# Designing a nanobody against a Leucobacter DUF2017 protein

How can a binder grip a surface that mixes oily side chains, polar amides and negative charge? Burying hydrocarbon is favorable, but polar groups that lose water need new partners. This is the problem posed by a site of helices and loops on a DUF2017 domain-containing protein from Leucobacter.

Target sequence, possibly one domain of the protein: MRLLPLPGGGLRLRLDPDEAALLDQLVGQLIELLQGHSRTALDPDPLFASLEVGGTDERPADPALARLFPDAYEGDEEAAGFRRVTEQGLLNRKLQDAMSVTSALGLGGGPEVEDPVELEITPETLPVWVRTLTSLRLAIAARVGLEHESDHALLLHDEETRGTVLVYDWLAAILDSVLRMTPPVPEG

Starting nanobody: QVQLVESGGGLVQPGGSLRLSCAASGFTLGAYLMGWFRQDPGKEREFVAALDGLFGYTAYADSVKGRFTISRDNAKNTLYLQMNNPKPEDTAVYYCARARTVLRPSRPEKYGYWGQGTQVTVSS

A model of the two together, with the target as the first chain:
């Protein structure tokens, strides 16, 4: 993966074929996770229960979804209606962001990726990328049980979780590179 | 180098069981959507099952739902298909595949890497 700053304040991202394929896979899996949440949590229909997303009206909390949709208030249940509207708005933004990232990769439907992918991250799309990469890392961390720094070494040495932790670290490297190359907003 | 190698095929009686394995190398299997397909001679590949890499979603063709189970062992980088109560119509060459994209996992054109296949024959 290579990032180059552009004169207009954007970035040029170059991904090797294997990197582009992996990122598209992860973003696609995030989209499916979010769409599953939309169908069952926001519009609970007995038909959706047959998709093995939950067996009852009270679907158990998915750790990844819990990490992605923390409570917006420290309040009580009177704010339940507001929390539901806020959560729906957040879900829609996460879906739109993730779909924008996979669209920018441009890998849909075609043959296996054999060429490097080059794309521009503009000042307008930069927050979309940062939010999507952050959402991916939160979802992966929740699924693998990564809550504290001390968990990382333990999970990395477990053969069942090592591969997932390496993917998590790779996404962290992308995000760190993007943030280091983004200059802070000037005051003046 | 991405490689997928199926094993465990053979002759099975109706009502028996068989487990297919797909050893993956050159990538972390648990990060990708993986699928099992099957093909009769002269026909197109038919979707059997898919397993999401990170989040554990599964999908099954209606014809195998409740009889077949897709699973994986991340430590061995291996995908499995447990075939319980097989029927004569399950006779086919079974292929393991890695998805190129996650959308529409039942479509064979969405898969970029394929194993060589393993024959399953269900006697009548």
């Amino acid at each position: 993966m290579r990032l180059l700053p552009l004169p207009g304040g954007g970035l040029r991202l170059r991904l090797d074929p294997d990197e582009a394929a992996l990122l598209d896979q992860l973003v696609g899996q995030l989209i499916e996770l979010l769409q599953g949440h939309s169908r069952t949590a926001l519009d609970p229909d007995p038909l959706f229960a047959s998709l093995e997303v939950g067996g009852t009206d009270e679907r158990p909390a998915d750790p990844a979804l819990a990490r992605l949709f923390p409570d917006a208030y420290e309040g009580d249940e009177e704010a339940a209606g507001f929390r539901r509207v806020t959560e729906q708005g957040l879900l829609n933004r996460k879906l739109q962001d993730a779909m924008s990232v996979t669209s920018a990769l441009g890998l849909g439907g075609g043959p296996e990726v054999e060429d490097p992918v080059e794309l521009e991250i503009t000042p307008e799309t930069l927050p979309v990328w940062v939010r999507t990469l952050t959402s991916l890392r939160l979802a992966i961390a929740a699924r693998v049980g990564l809550e504290h720094e001390s968990d990382h070494a333990l999970l990395l040495h477990d053969e069942e979780t090592r591969g997932t932790v390496l993917v998590y670290d790779w996404l962290a490297a992308i995000l760190d590179s993007v943030l280091r190359m983004t200059p802070p907003v000037p005051e003046g | 180098q991405v490689q997928l190698v199926e094993s465990g095929g053979g002759l099975v009686q109706p009502g028996g069981s068989l487990r297919l394995s797909c050893a993956a190398s050159g990538f972390t299997l648990g990060a990708y959507l993986m699928g099992w397909f099957r093909q009769d001679p002269g026909k197109e590949r038919e979707f059997v099952a898919a397993l999401d890499g990170l989040f554990g979603y599964t999908a099954y063709a209606d014809s195998v739902k409740g009889r077949f189970t897709i699973s994986r062992d991340n430590a061995k980088n291996t995908l499995y298909l447990q075939m319980n109560n097989p029927k004569p119509e399950d006779t086919a060459v079974y292929y393991c595949a890695r998805a190129r994209t996650v959308l529409r996992p039942s479509r064979p054109e969405k898969y970029g890497y394929w194993g060589q296949g393993t024959q399953v024959t269900v006697s009548s």

All structures and binding outcomes here come from computation, not experiment. Numbering is sequential along each chain, not an antibody scheme, and CDR1, CDR2 and CDR3 are the nanobody's binding loops. Each step alters the reference, the best binder so far, which is initially the starting nanobody.

## Step 1

Problem: What follows from p.Tyr32Phe in CDR1 with p.Thr101Ile in CDR3?

Solution: Predicted affinity is far lower. In the reference, binder Tyr32 rests against target Leu22 and Gln25, while binder Thr101 only grazes the target. Both changes remove a hydroxyl, but the variant cannot be placed reliably, so contacts cannot show which matters.

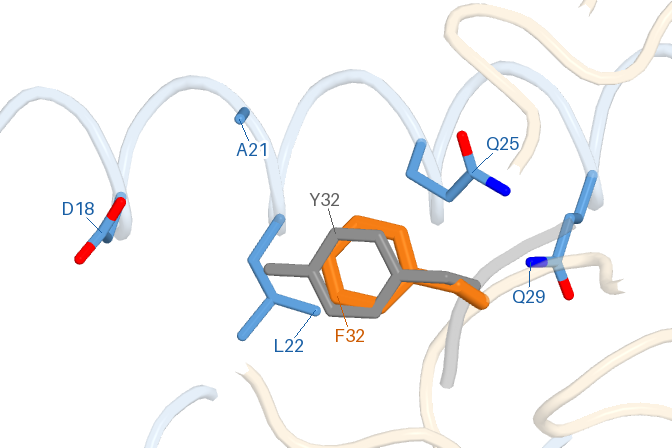
Position 32 with p.Tyr32Phe near target Leu22 and Gln25, with the old side chain gray, the new one orange and target residues blue. In every panel, a dashed line is a polar contact in that particular model; the text goes by what most predictions agree on, which may be fewer bonds.

## Step 2

Problem: How does p.Leu54Arg in CDR2 fare with p.Tyr113Phe in CDR3?

Solution: The pair is predicted to be severely damaging, leaving no dependable binding pose. Binder Leu54 normally nestles against target Leu26, Gln29 and Ile140, and binder Tyr113 touches target Glu112. A charge in leucine's largely oily surroundings may be costly, though neither change is isolated.

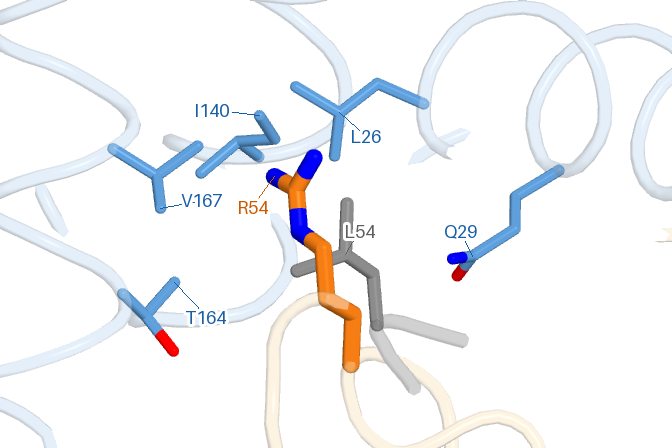
The p.Leu54Arg change, overlaid on the reference pose, near target Leu26, Gln29 and Ile140.

## Step 3

Problem: What comes of p.Tyr57Arg in CDR2 plus p.Val102Ile in CDR3?

Solution: The modelled interaction gets weaker. Binder Arg57 keeps tyrosine's contact with target Leu33, reaches target Phe48 and hydrogen-bonds to the target's Glu32 backbone. Binder Ile102 still meets target Gly28, Gln29 and Glu32 but loses Gln25. These contacts do not clearly explain the decline.

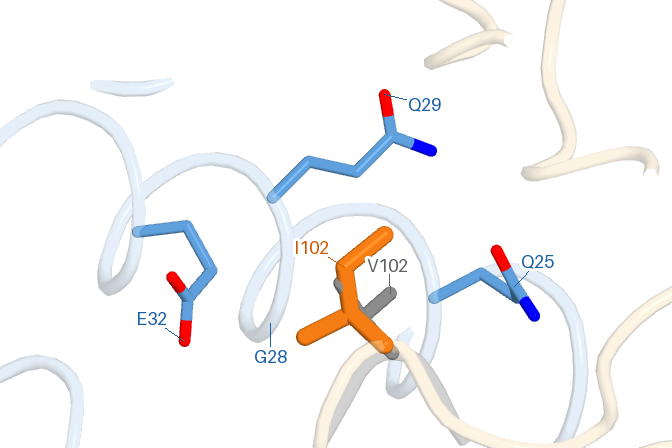
The p.Val102Ile change beside target Gln25, Gly28, Gln29 and Glu32.

## Step 4

Problem: What does p.Gly53Asn do in CDR2?

Solution: It is expected to reduce affinity sharply. The backbone of binder Gly53 hydrogen-bonds to target Gln29, whereas the variant has no trustworthy pose. Glycine may be needed for its small size or its unusual backbone angles.

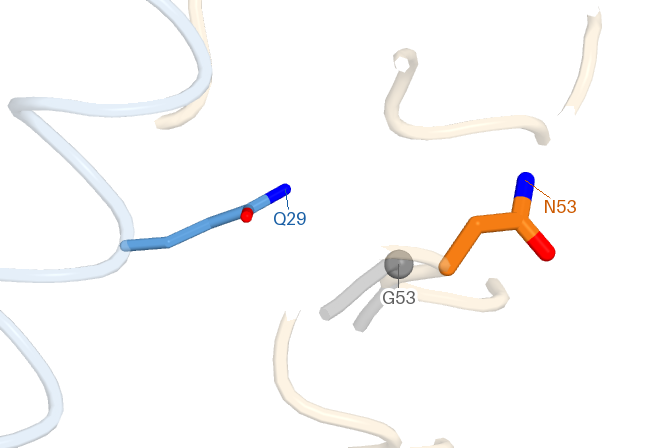
The p.Gly53Asn change beside target Gln29.

## Step 5

Problem: What is the effect of p.Thr28Ala in CDR1 with p.Leu54Ser in CDR2?

Solution: Predicted affinity is much lower, and the pose becomes uncertain. Binder Thr28 ordinarily touches target Gly163. Serine at binder position 54 probably cannot fill the space beside target Leu26 and Ile140, although either change could contribute.

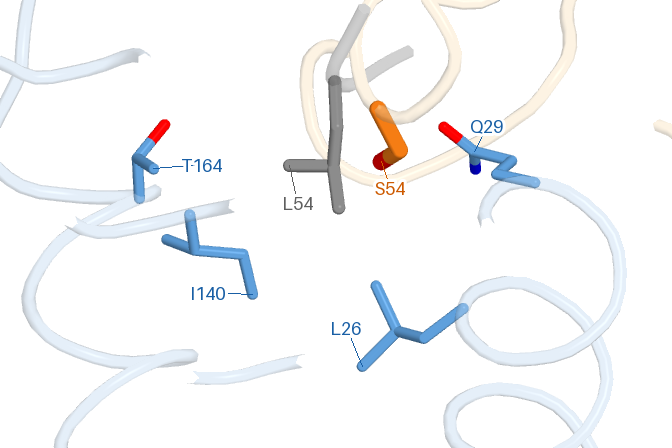
The p.Leu54Ser change, overlaid on the reference pose, near target Leu26, Gln29 and Ile140.

## Step 6

Problem: How does the binder respond to p.Ala31Gly in CDR1 and p.Arg98Gln in CDR3?

Solution: The modelled interaction gets far weaker, with no credible pose. Neutral glutamine cannot reproduce the salt bridge from binder Arg98 to target Glu112. Glycine might also loosen the backbone through which binder Ala31 hydrogen-bonds to target Gln29. The two effects cannot be separated.

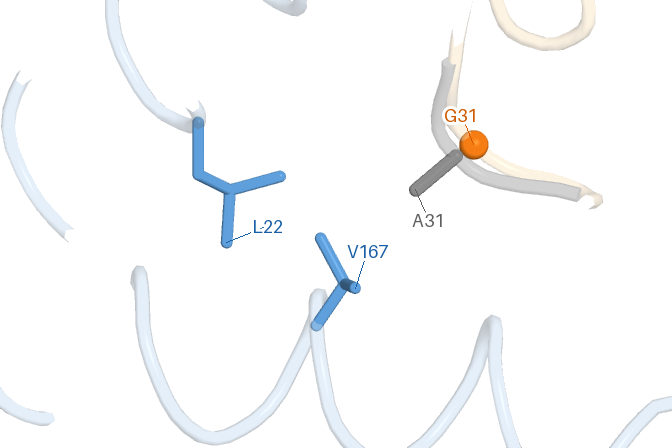
The p.Ala31Gly change, overlaid on the reference pose, near target Leu22 and Val167.

## Step 7

Problem: What happens with p.Gly53Pro in CDR2?

Solution: Proline is predicted to be highly damaging, and the binder's placement becomes unreliable. Its ring restricts the backbone that bonded to target Gln29. Together with asparagine's result, this suggests that the loop needs glycine's compactness or freedom.

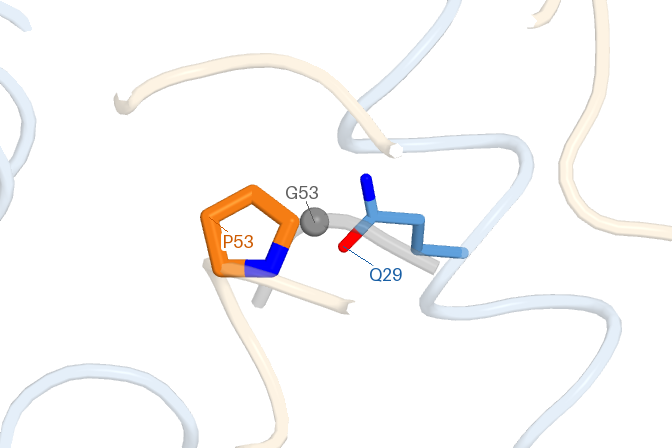
The p.Gly53Pro change beside target Gln29.

## Step 8

Problem: What does p.Phe55Tyr in CDR2 bring?

Solution: A large drop in affinity is expected. Binder Phe55 sits among target Gln29, Leu33, Ala64, Ala139 and Arg143, and its backbone hydrogen-bonds to Arg143. Tyrosine yields no convincing pose, perhaps because this pocket has neither room nor a partner for a hydroxyl.

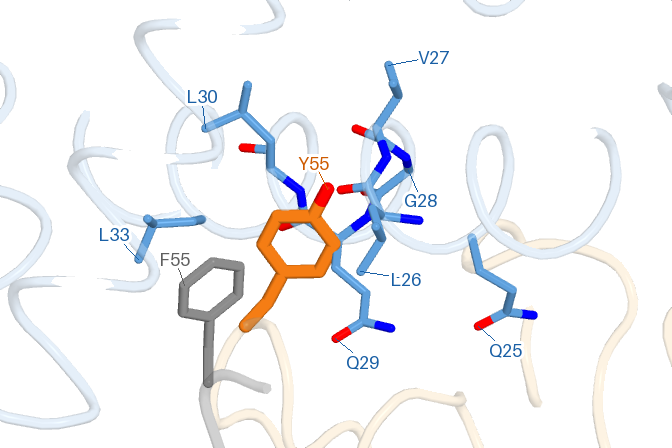
The p.Phe55Tyr change, overlaid on the reference pose, near target Gln29, Leu30 and Leu33.

## Step 9

Problem: What results from p.Asp52Asn in CDR2?

Solution: Predicted affinity is higher, and this variant becomes the reference. Binder Asn52 keeps aspartate's contact with target Gln29 and adds a hydrogen bond to target Glu32. The likely reason is that an amide can donate a hydrogen bond to glutamate, whereas a similarly shaped carboxylate repels it.

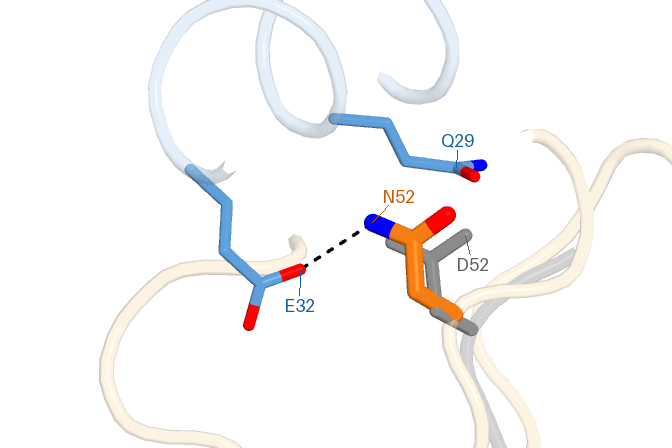
The p.Asp52Asn change beside target Gln29 and Glu32.

## Step 10

Problem: How does p.Tyr32Thr in CDR1 compare with the reference?

Solution: The modelled interaction gets much weaker. Binder Thr32 still touches target Gln25 but loses Leu22, presumably because it lacks the ring's reach. Elsewhere, binder Asn74 loses its hydrogen bond to target Glu160, while binder Arg100 gains one to the target's Pro111 backbone.

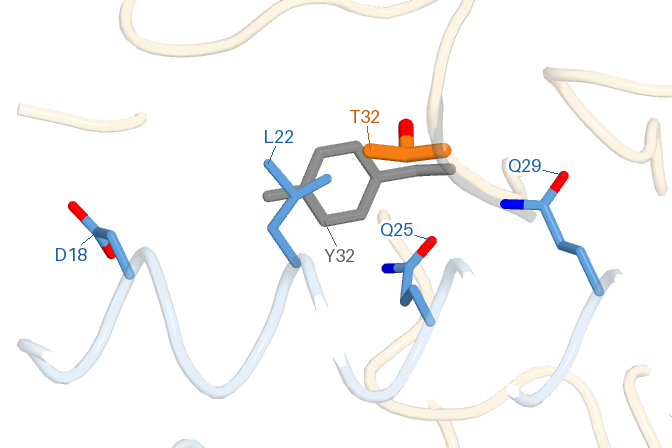
The p.Tyr32Thr change near target Leu22 and Gln25.

## Step 11

Problem: What follows from p.Tyr57Phe in CDR2 with p.Arg100Pro in CDR3?

Solution: Together they are expected to reduce affinity greatly, and no pose is reliable. Phenylalanine lacks the hydroxyl with which binder Tyr57 can hydrogen-bond to target Asp62 in this reference. Proline may distort the loop where binder Arg100 bonds to the target's Gly110 backbone and touches Pro111 and Glu112. Either could be responsible.

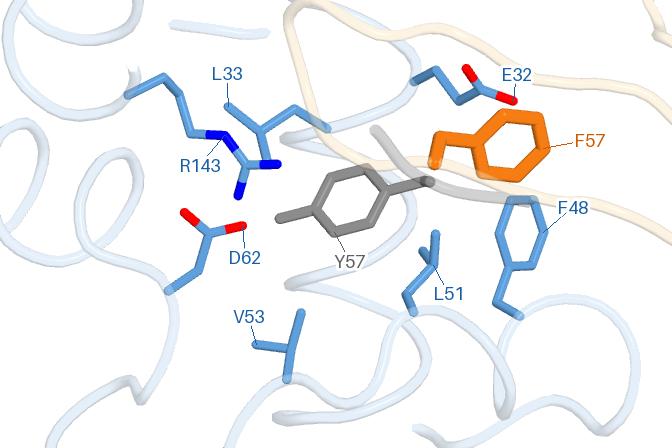
The p.Tyr57Phe change, overlaid on the reference pose, near target Leu33 and Asp62.

## Step 12

Problem: What does p.Arg100Asn do in CDR3?

Solution: Predicted affinity is lower. Binder Asn100 keeps the hydrogen bond to the target's Gly110 backbone but trades contact with target Pro111 and Glu112 for Gly109. Arginine's length and positive charge probably suit this acidic loop better.

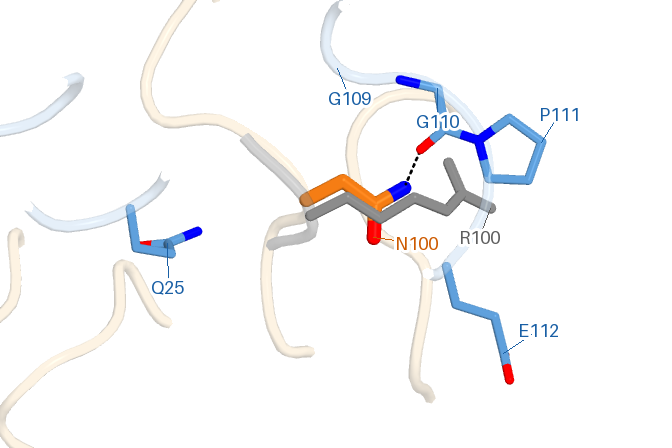
The p.Arg100Asn change beside target Gly109, Gly110, Pro111 and Glu112.

## Step 13

Problem: What comes of p.Leu33Tyr in CDR1 plus p.Ala99Asn in CDR3?

Solution: The pair is predicted to be advantageous, and both changes join Asn52 in the reference. Both positions keep their backbone hydrogen bonds to target Gln25. Binder Tyr33 now also leans against target Glu32 and hydrogen-bonds to it, while binder Asn99 adds a side-chain bond to Gln25.

The backbone of binder Arg100 also bonds to target Gln25, although binder Asn74 loses its bond to target Glu160. Better pairing with the helix's polar groups plausibly explains the gain, but neither change can be credited alone.

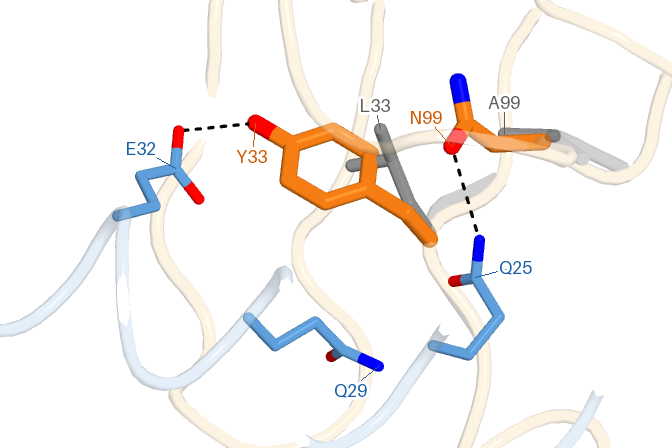
The p.Leu33Tyr and p.Ala99Asn changes beside target Gln25, Gln29 and Glu32.

## Step 14

Problem: How does p.Thr101Ile in CDR3 fare alone?

Solution: It is predicted to be tolerated, with no clear gain, so the reference stands. Either side chain touches target Gly108, and binder Arg100 gains a hydrogen bond to the target's Leu107 backbone. This casts suspicion on p.Tyr32Phe in step 1, though the reference has since changed.

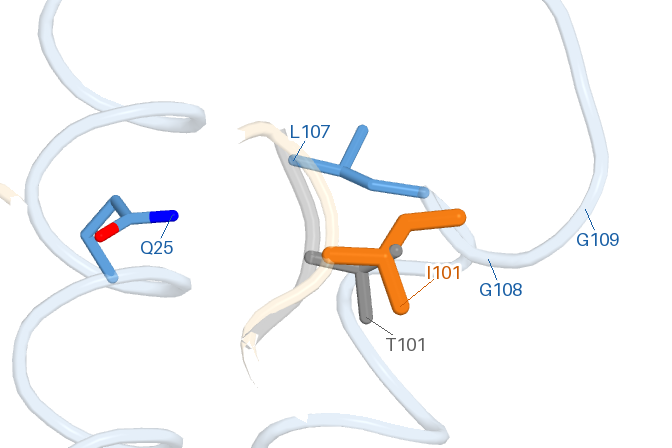
The p.Thr101Ile change near target Leu107, Gly108 and Gly109.

## Step 15

Problem: What is the effect of p.Tyr32Ser in CDR1 with p.Thr101Gln in CDR3?

Solution: The modelled interaction gets weaker. Binder Ser32 hydrogen-bonds to target Gln25 but gives up Leu22, and binder Gln101 only brushes target Asp24 and Gly108. Binder Asn99 and Arg100 each lose a bond to Gln25, and new contacts with target Gln29 and Leu107 apparently do not compensate. Losing the ring may matter, as in step 10, but the changes are not separated.

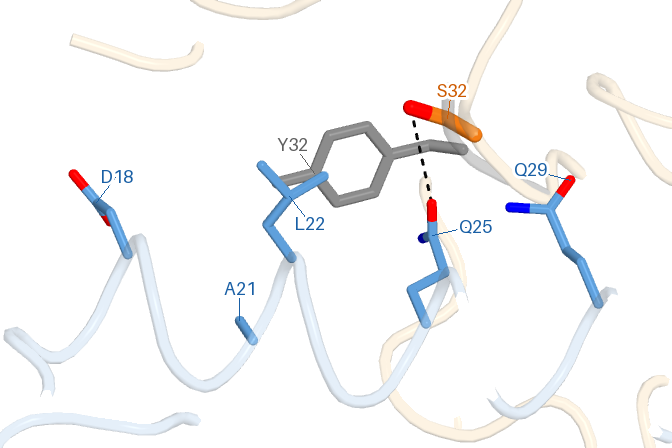
The p.Tyr32Ser change near target Leu22 and Gln25.

## Step 16

Problem: What happens with p.Phe55Glu in CDR2?

Solution: Predicted affinity is far lower, with no dependable pose. Target Arg143 might seem a partner for glutamate, but the pocket also includes target Leu33, Ala64 and Ala139. As with tyrosine, a polar tip appears unsuitable there.

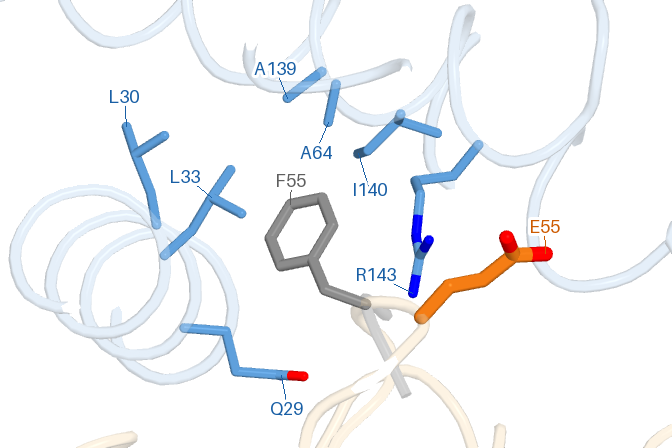
The p.Phe55Glu change, overlaid on the reference pose, near target Leu33, Ala64, Ala139 and Arg143.

## Step 17

Problem: What results from p.Thr28Gly in CDR1 with p.Arg100Lys in CDR3?

Solution: The pair is expected to reduce affinity. Binder Gly28 has no lasting contact to replace threonine's with target Gly163. Binder Lys100 preserves the hydrogen bonds to target Gln25 and Gly110 but loses Pro111. Either loss could outweigh a new backbone bond from binder Ala75 to target Glu160.

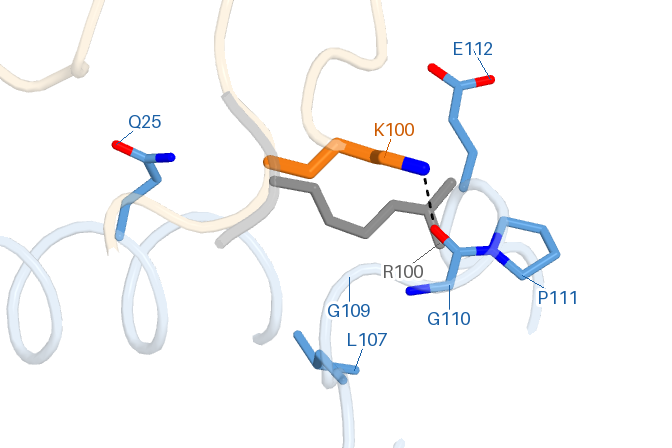
The p.Arg100Lys change near target Gln25, Gly110 and Pro111.

## Step 18

Problem: What does p.Thr28Glu in CDR1 bring?

Solution: Predicted affinity is about the same, so the change is not kept. Binder Glu28 touches target Gly163 as threonine does, suggesting some latitude here. Added contacts from binder Phe47 to target Leu47, and binder Pro105 to target Phe48, bring no evident benefit.

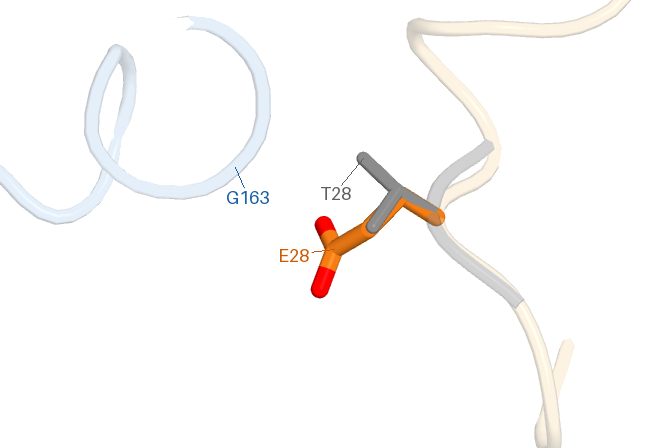
The p.Thr28Glu change beside target Gly163.

## The resulting design

The best design comes from step 13 and carries p.Leu33Tyr, p.Asp52Asn and p.Ala99Asn. Its predicted affinity is far higher than the starting nanobody's, and its interface is modelled with confidence.

Final nanobody: QVQLVESGGGLVQPGGSLRLSCAASGFTLGAYYMGWFRQDPGKEREFVAALNGLFGYTAYADSVKGRFTISRDNAKNTLYLQMNNPKPEDTAVYYCARNRTVLRPSRPEKYGYWGQGTQVTVSS

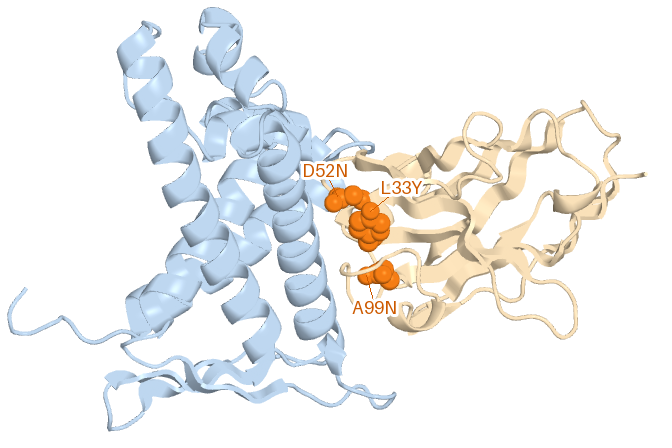
The whole final complex, with the target pale blue, the binder pale orange and side chains that differ from the start as orange spheres.

## What this target wants from a binder

The predictions favor a hydrophobic anchor surrounded by matched hydrogen bonds. Binder Phe55 fills the pocket by target Leu33, Ala64 and Ala139, with binder Leu54 against target Leu26 and Ile140. Glycine is preferred at binder position 53, whose backbone joins those of positions 31 and 54 in bonding to target Gln29.

Along the target helix, they favor neutral hydrogen-bond donors: binder Asn52 facing target Glu32 and, as a pair, binder Tyr33 and Asn99 facing Glu32 and Gln25. Binder Tyr32 appears to supply the reach to target Leu22, and binder Arg100 suits the loop around target Gly110. Binder positions 28 and 101 accept at least some substitution.

The predictions argue against polar groups at binder position 55, replacing Gly53, a negative charge at 52, and short side chains at 32 or 100. Keeping binder Leu54, Tyr57 and Arg98 also looks prudent, though that evidence comes only from paired changes.